Substitutions in an antibody Fv against a bacterial Pleckstrin homology domain-containing protein

The target is a Pleckstrin homology domain-containing protein from Actinomycetes bacterium: MAHVERFGTYVILSLSRTEKIFAFHGNIQVKFSELISVKPVKKVWTMKVLRGFRAPGTGLPFVVGLGTLRLRRGKNFMAVYGRKPGYVFTFSKGSFNQWIITPDNTPEEMAELFDGVFQPIVT

The starting Fv, numbered sequentially along each chain (H: marks heavy, L: light, and target residues have no prefix): VH: QVQLVQSGAEVKKPGASVKVSCKAFGYTSTNYYMHWVRQAPGQGLEWVGWINFRYDITNYAQKFQGRVTMTRDTSISTAYMELSRLRSDDTAVYYCAREDIKSGSMQIWGQGTMVTVSS VL: DIQMTQSPSSVSASVGDRVTIACRASESKDIDLNWYQQRPGKAPQLLIYATSNLQSGVPSRFSGSGSGTDFTLTINSLQPEDFATYYCQQVTPEHMTFGGGTKLEIK

This is the structural model for those sequences.
Amino acid sequence: MAHVERFGTYVILSLSRTEKIFAFHGNIQVKFSELISVKPVKKVWTMKVLRGFRAPGTGLPFVVGLGTLRLRRGKNFMAVYGRKPGYVFTFSKGSFNQWIITPDNTPEEMAELFDGVFQPIVT
Amino acid sequence: QVQLVQSGAEVKKPGASVKVSCKAFGYTSTNYYMHWVRQAPGQGLEWVGWINFRYDITNYAQKFQGRVTMTRDTSISTAYMELSRLRSDDTAVYYCAREDIKSGSMQIWGQGTMVTVSS
Amino acid sequence: DIQMTQSPSSVSASVGDRVTIACRASESKDIDLNWYQQRPGKAPQLLIYATSNLQSGVPSRFSGSGSGTDFTLTINSLQPEDFATYYCQQVTPEHMTFGGGTKLEIK
Repeated sequence: MAHVERFGTYVILSLSRTEKIFAFHGNIQVKFSELISVKPVKKVWTMKVLRGFRAPGTGLPFVVGLGTLRLRRGKNFMAVYGRKPGYVFTFSKGSFNQWIITPDNTPEEMAELFDGVFQPIVT
Repeated sequence: QVQLVQSGAEVKKPGASVKVSCKAFGYTSTNYYMHWVRQAPGQGLEWVGWINFRYDITNYAQKFQGRVTMTRDTSISTAYMELSRLRSDDTAVYYCAREDIKSGSMQIWGQGTMVTVSS
Repeated sequence: DIQMTQSPSSVSASVGDRVTIACRASESKDIDLNWYQQRPGKAPQLLIYATSNLQSGVPSRFSGSGSGTDFTLTINSLQPEDFATYYCQQVTPEHMTFGGGTKLEIK
């Protein structure tokens, strides 16, 4: 299962070997300074959260979504499993606008790693 | 005060293995990376690898891939580095260093463990 | 892997001098760079993290700068305790490299 790590000034989305294959993507890393917000969401499988389905990867609605979501401007990365709650990471720049994930991290660990970034996106 | 205390000096013959320990004192459990760095006599610093203490994930420098194994025991706050198939050019001081997960710097270093490989 | 070229390999200087040590990365990869001081027989000590941030307890005569592939450590008004070996370190999650070191000696 995917999980999120911090390595100094980096934020890393760590994927398993199987996830890398089915997502057609390796691990993703960005600078923490480029992370605008981390928003917990109760329902990941909505049109508001999972916008843009025309991308390389694996997708069975409400079961598994792995890979790239292309939008009108830019792209998002998804690594979502089942109907459980997840998180939306929003970035100021980089190859992905957002990560939409249901990571293995506990809610306590997510709060520890990303304390103070659960604010709404401000543009 | 956080301190890292390493195991004592070791003398080994070529072909043997060595396992160096690094015990942390004076802290509560946190998510961090433990690095291992070596320094041959009169030489510079050389990164060997890291272990993420919480997730037991390792990353080794390519030079040591296949010869090094990093482990940890969370119940005694101790990290280990094992280097196998020792050669004379593995003679060095081996340091453990704790990386602060948010700053990305090695702020706390062990005292070093001398490993001598001689026939 | 990113290689770090550190220069000079040694420098002779007097107390009160200004010294600059350079470190160059083989690739421009949005690198954060750390600087360490090592006195003989001792473990390295952190001086500068993330290119320019002074570690707590480090004298203000130390400063770091740089971006892209080129980074410098500057020591203003050298003190007797500053005669040591200095290492730069590039840091990424997948790779970590030290420079070859710069030995700072009393003239």

All structures and binding outcomes here are computed predictions rather than measurements.

Trial 1. What is the expected effect on binding of Y to V at position H:33?

Result: It is expected to diminish binding greatly. In CDR-H1, H:Y33 rests against target F7 and hydrogen bonds to E5 and the R6 backbone. The variant cannot be placed reliably, but valine has neither ring nor hydroxyl and probably cannot replace those interactions. The starting Fv remains the working design.

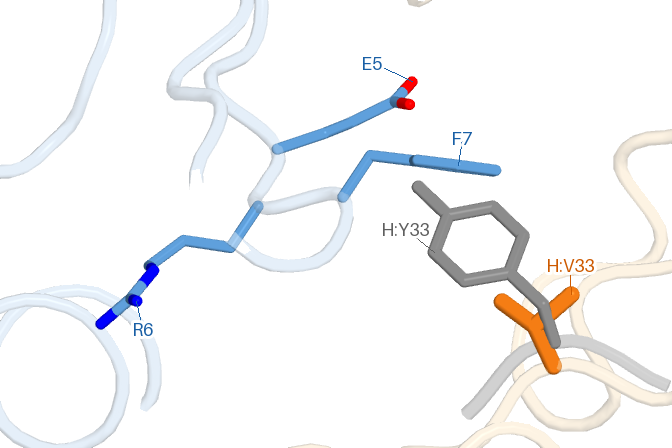
Y to V at position H:33, overlaid on the earlier pose, with the old side chain gray, the new one orange and target E5, R6 and F7 blue. These views use one predicted model apiece and draw its polar contacts as dashes; some don't hold up in repeat predictions, and the text doesn't count them.

Trial 2. If we introduce K to G at position H:102, should we expect the binder to improve?

Result: No, expect a large decline. H:K102, in CDR-H3, lies against target R6, while the variant's pose is uncertain. Glycine removes the side chain and may also make the loop too flexible.

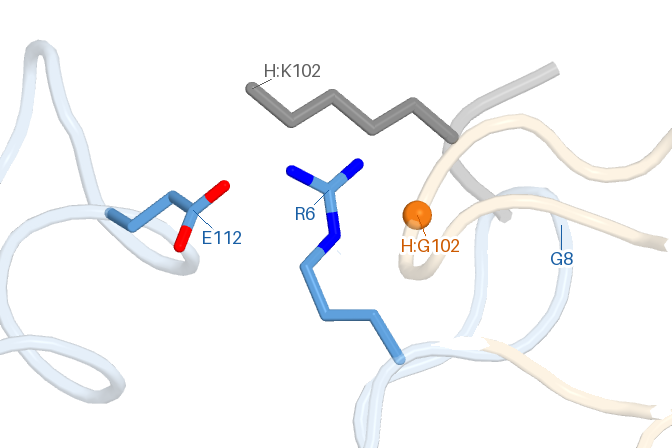
K to G at position H:102, with target R6, G8 and E112.

Trial 3. How is P to I at position L:93 expected to compare with the working design?

Result: Binding is likely much impaired. L:P93, in CDR-L3, nestles among target F7, Y10, I12 and Q29. No dependable pose emerges for the variant, so it is only an inference that proline's compact, rigid ring fits the loop to this surface.

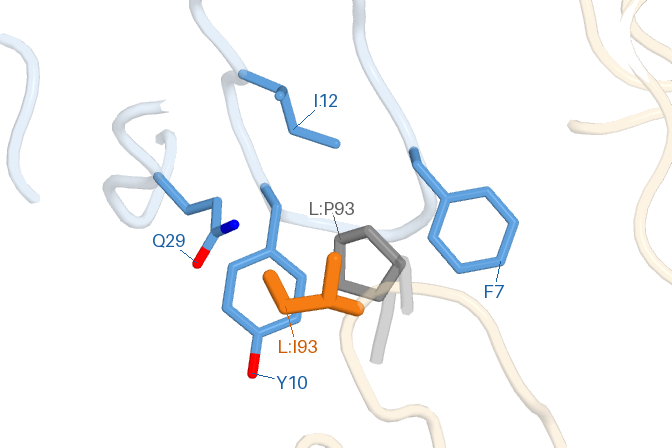
P to I at position L:93, with target F7, Y10, I12 and Q29.

Trial 4. Does N to Y at position H:31 improve recognition of the target?

Result: Yes, predicted recognition improves. H:N31, in CDR-H1, only grazes the target's helical residues E109 and L113. Tyrosine packs against both and hydrogen bonds to the R6 backbone. Its greater reach seems to outweigh a lost contact between L:P93 and Q29. The working design takes on H:Y31.

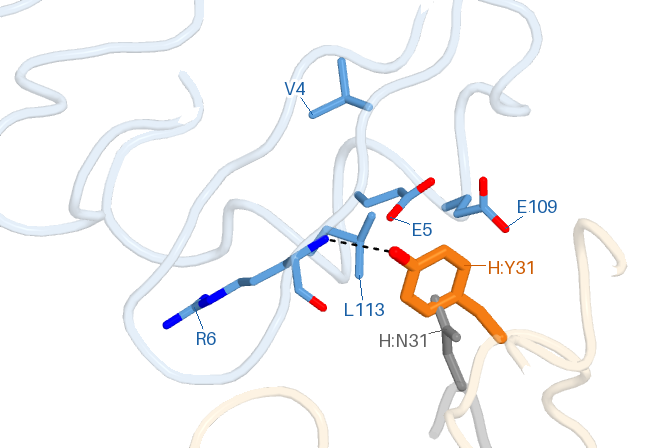
N to Y at position H:31, with target E5, R6, E109 and L113.

Trial 5. Is I to Y at position H:101 deleterious to binding?

Result: No, it is predicted to be neutral. Either residue at this CDR-H3 position touches target L113 and forms a backbone-to-backbone hydrogen bond with G8. Tyrosine adds packing on R6 and a hydrogen bond to the E112 backbone, while H:Y33 gains one to the R6 backbone. The contacts do not explain why these additions bring no benefit, and H:I101 stays.

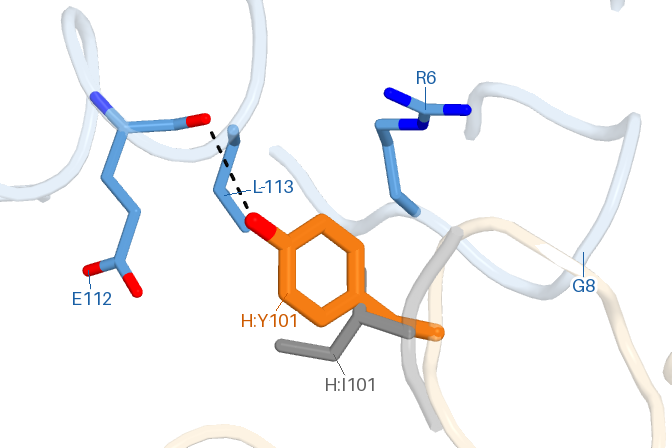
I to Y at position H:101, with target R6, G8, E112 and L113.

Trial 6. If we introduce E to Q at position H:99, does binding go down?

Result: No, predicted binding goes up. This CDR-H3 residue sits against target F7 both before and after, and elsewhere L:E94 gains a hydrogen bond to Q29. Glutamine keeps glutamate's shape without its charge, which plausibly costs less to bury beside a nonpolar ring. H:Q99 is carried forward.

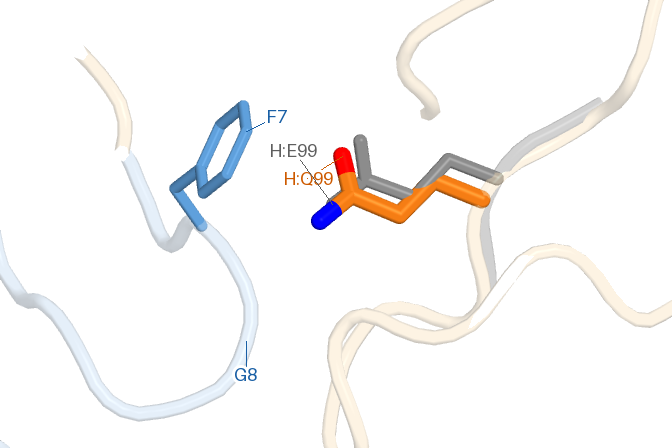
E to Q at position H:99, with target F7 and G8.

Trial 7. What effect should Y to E at position H:55 have on binding?

Result: It is expected to diminish binding. H:Y55, in CDR-H2, leans on the target histidine H3 and hydrogen bonds to N105 and E109. Glutamate gives up these contacts and brings a negative charge near E5 and E109, which probably repel it. H:Y31 also loses its bond to the R6 backbone, and new hydrogen bonds from H:K102 to R6 and E112 apparently do not compensate.

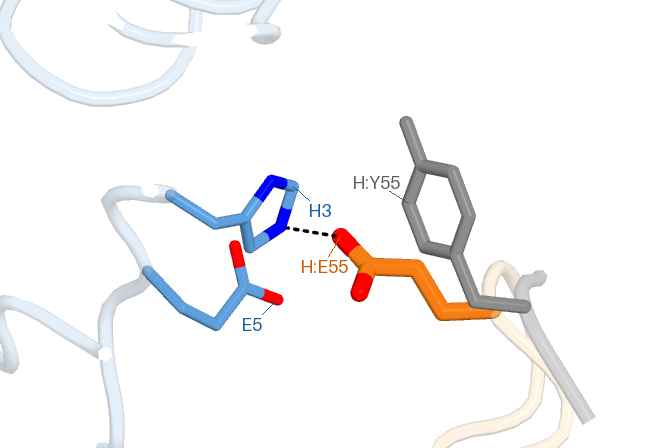
Y to E at position H:55, with the earlier binder overlaid on the new pose, beside target H3 and E5.

Trial 8. Should we expect I to R at position H:57 to improve the binder?

Result: Yes, improvement is expected. H:I57, in CDR-H2, makes only glancing contact with target H3, E5 and S14. Arginine lies along E5 and forms a salt bridge with it, suggesting that a long, positive side chain suits this acidic spot. In addition, H:N52 gains a hydrogen bond to E5, and H:Y55 settles against E109. H:R57 joins the working design.

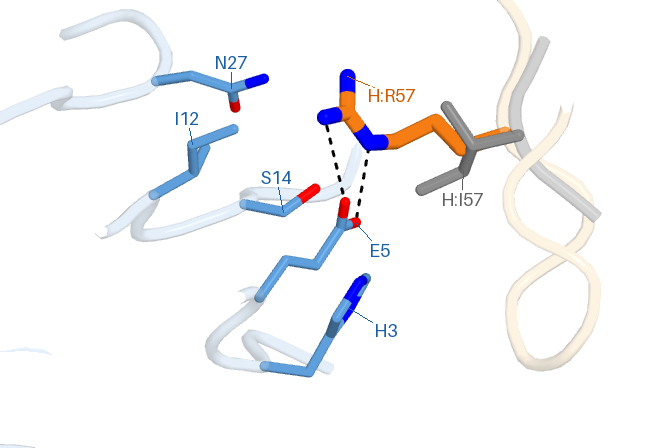
I to R at position H:57, with target H3, E5 and S14.

Trial 9. What is the expected outcome of K to Y at position H:102, relative to the working design?

Result: Binding is likely comparable. H:K102 now has a salt bridge to target D115 as well as its packing against R6. Tyrosine keeps the packing and trades the bridge for a hydrogen bond to the E112 backbone. Taken with the glycine result, this suggests that a substantial side chain matters more here than charge. The lysine is retained.

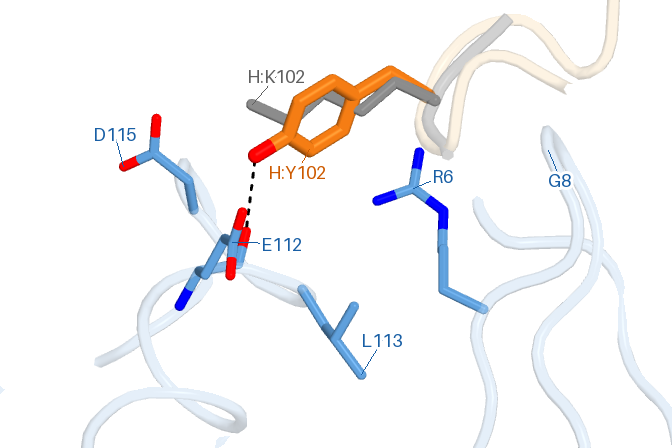
K to Y at position H:102, with target R6, E112 and D115.

Trial 10. Does Y to F at position H:55 confer better recognition of the target?

Result: Yes, recognition is predicted to improve. Phenylalanine stays against target H3 but gives up the hydrogen bonds to N105 and E109 and the packing on E109. H:N52 also loses its bond to E5. These losses do not account for a gain, though the hydroxyl's bonds may not have repaid the cost of taking it out of water. The working design now carries H:F55.

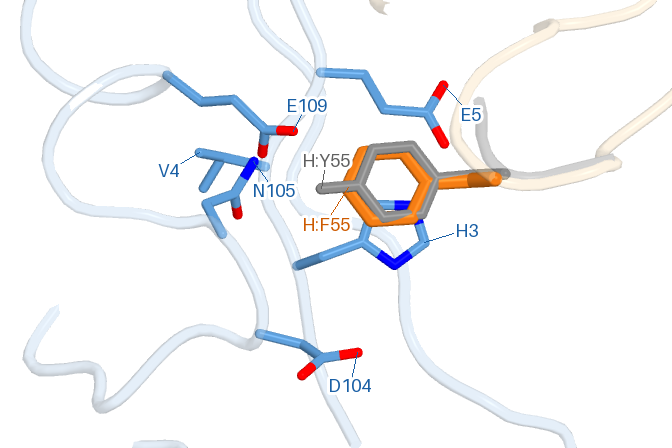
Y to F at position H:55, with target H3, E5, N105 and E109.

Trial 11. With H:F55 in place, is K to Y at position H:102 deleterious?

Result: No, it is again neutral in the prediction. The contact with target R6 persists, and a hydrogen bond to the E112 backbone once more replaces the D115 salt bridge. The change in CDR-H2 seems not to alter this trade, and H:K102 stays.

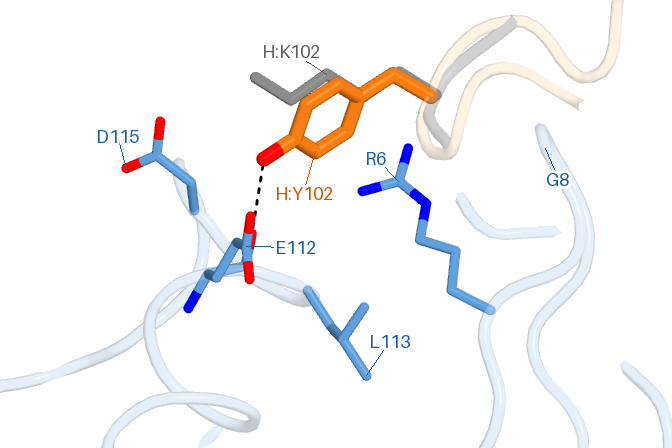
K to Y at position H:102, with target R6, E112, L113 and D115.

Trial 12. Does binding go down if we introduce Q to R at position H:99?

Result: Yes, predicted binding drops sharply. Arginine still touches target F7, but H:H35 loses contact with that ring and H:Y31 with E5, although H:K102 gains a hydrogen bond to the E112 backbone. A bulky, charged side chain probably disturbs the fit around F7. With glutamate also ranking below glutamine, the site appears to prefer a neutral residue.

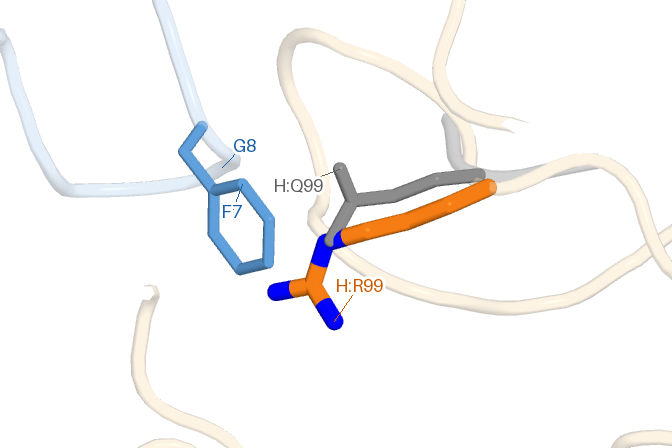
Q to R at position H:99, with target F7 and G8.

Trial 13. What is the expected effect of D to N at position H:100?

Result: It is expected to have no appreciable effect. Both residues merely brush target G8, so the charge at this CDR-H3 position probably matters little. H:R54 gains a hydrogen bond to the D104 backbone without evident benefit. The working design keeps H:D100.

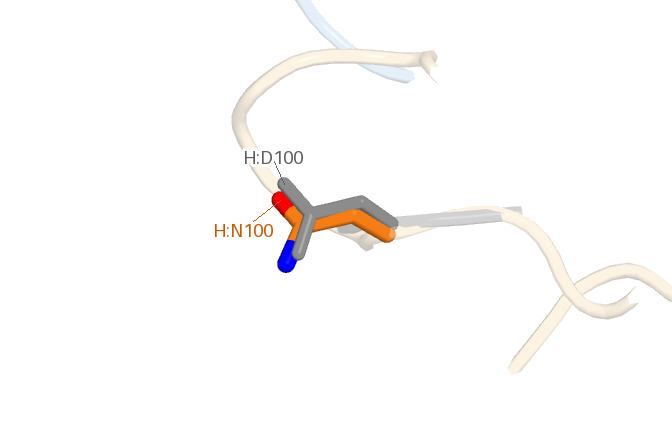
D to N at position H:100, with no target residue near enough to draw.

Trial 14. If we introduce P to L at position L:93, should we expect an improvement?

Result: No, expect a decline. Leucine preserves proline's contacts with target Y10, I12 and Q29 but loses F7. The salt bridge from L:D32 to K31, the packing of L:T92 on Y10 and the backbone bond from H:I101 to G8 also disappear. Meanwhile H:S29 and H:I101 gain contacts with E112, and H:R54 with D104. The binder seems to shift into a poorer fit, consistent with proline shaping this loop.

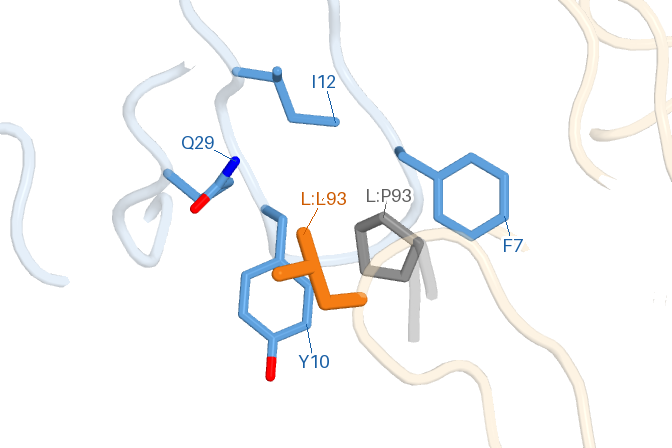
P to L at position L:93, with target F7, Y10, I12 and Q29.

Trial 15. How should F to S at position H:55 fare against the working design?

Result: Binding is likely impaired. Serine loses the ring's packing on target H3 and scarcely reaches E5. H:Y31 exchanges its contacts with E5 and R6 for packing on E112, and H:H35 leaves F7, while H:Y33 and H:K102 gain hydrogen bonds to R6. As with glutamate at this position, removing the aromatic ring is a plausible cause, and H:F55 stays.

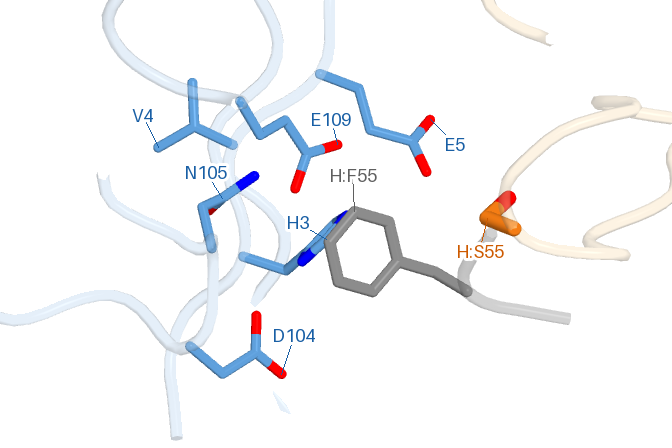
F to S at position H:55, with target H3, E5, N105 and E109.

The best design of the series combines H:Y31, H:F55, H:R57 and H:Q99, and is predicted to bind far better than the starting Fv. Its sequence is: VH: QVQLVQSGAEVKKPGASVKVSCKAFGYTSTYYYMHWVRQAPGQGLEWVGWINFRFDRTNYAQKFQGRVTMTRDTSISTAYMELSRLRSDDTAVYYCARQDIKSGSMQIWGQGTMVTVSS VL: DIQMTQSPSSVSASVGDRVTIACRASESKDIDLNWYQQRPGKAPQLLIYATSNLQSGVPSRFSGSGSGTDFTLTINSLQPEDFATYYCQQVTPEHMTFGGGTKLEIK

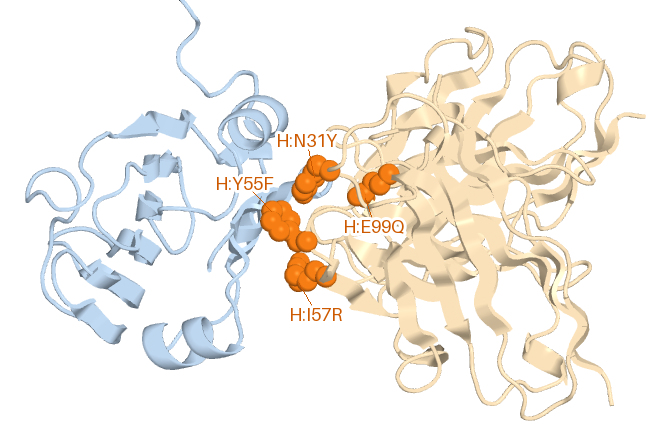
The final complex, with the target pale blue, the binder pale orange and the side chains that differ from the start as orange spheres.

The predictions favor a binder that surrounds target F7 with uncharged side chains, here H:Y33, H:H35, H:W50, H:Q99, L:V91 and L:P93. They favor aromatic rings at H:31, reaching L113 and the R6 backbone, and at H:55, where phenylalanine lies against target H3. Opposite charges meet around this core, with H:R57 pairing with E5, H:R54 with E109 and L:D32 with K31, though only the first pair is probed directly. H:102 appears to need a side chain large enough to lie against R6, and either lysine or tyrosine serves. H:100 and H:101 tolerate the substitutions tried.

The predictions argue against charge at H:99, an acidic or small residue at H:55, trimming H:33 to valine or H:102 to glycine, and replacing L:P93 with a branched side chain. Overall, they reward good packing and well-placed charge more consistently than extra hydrogen bonds.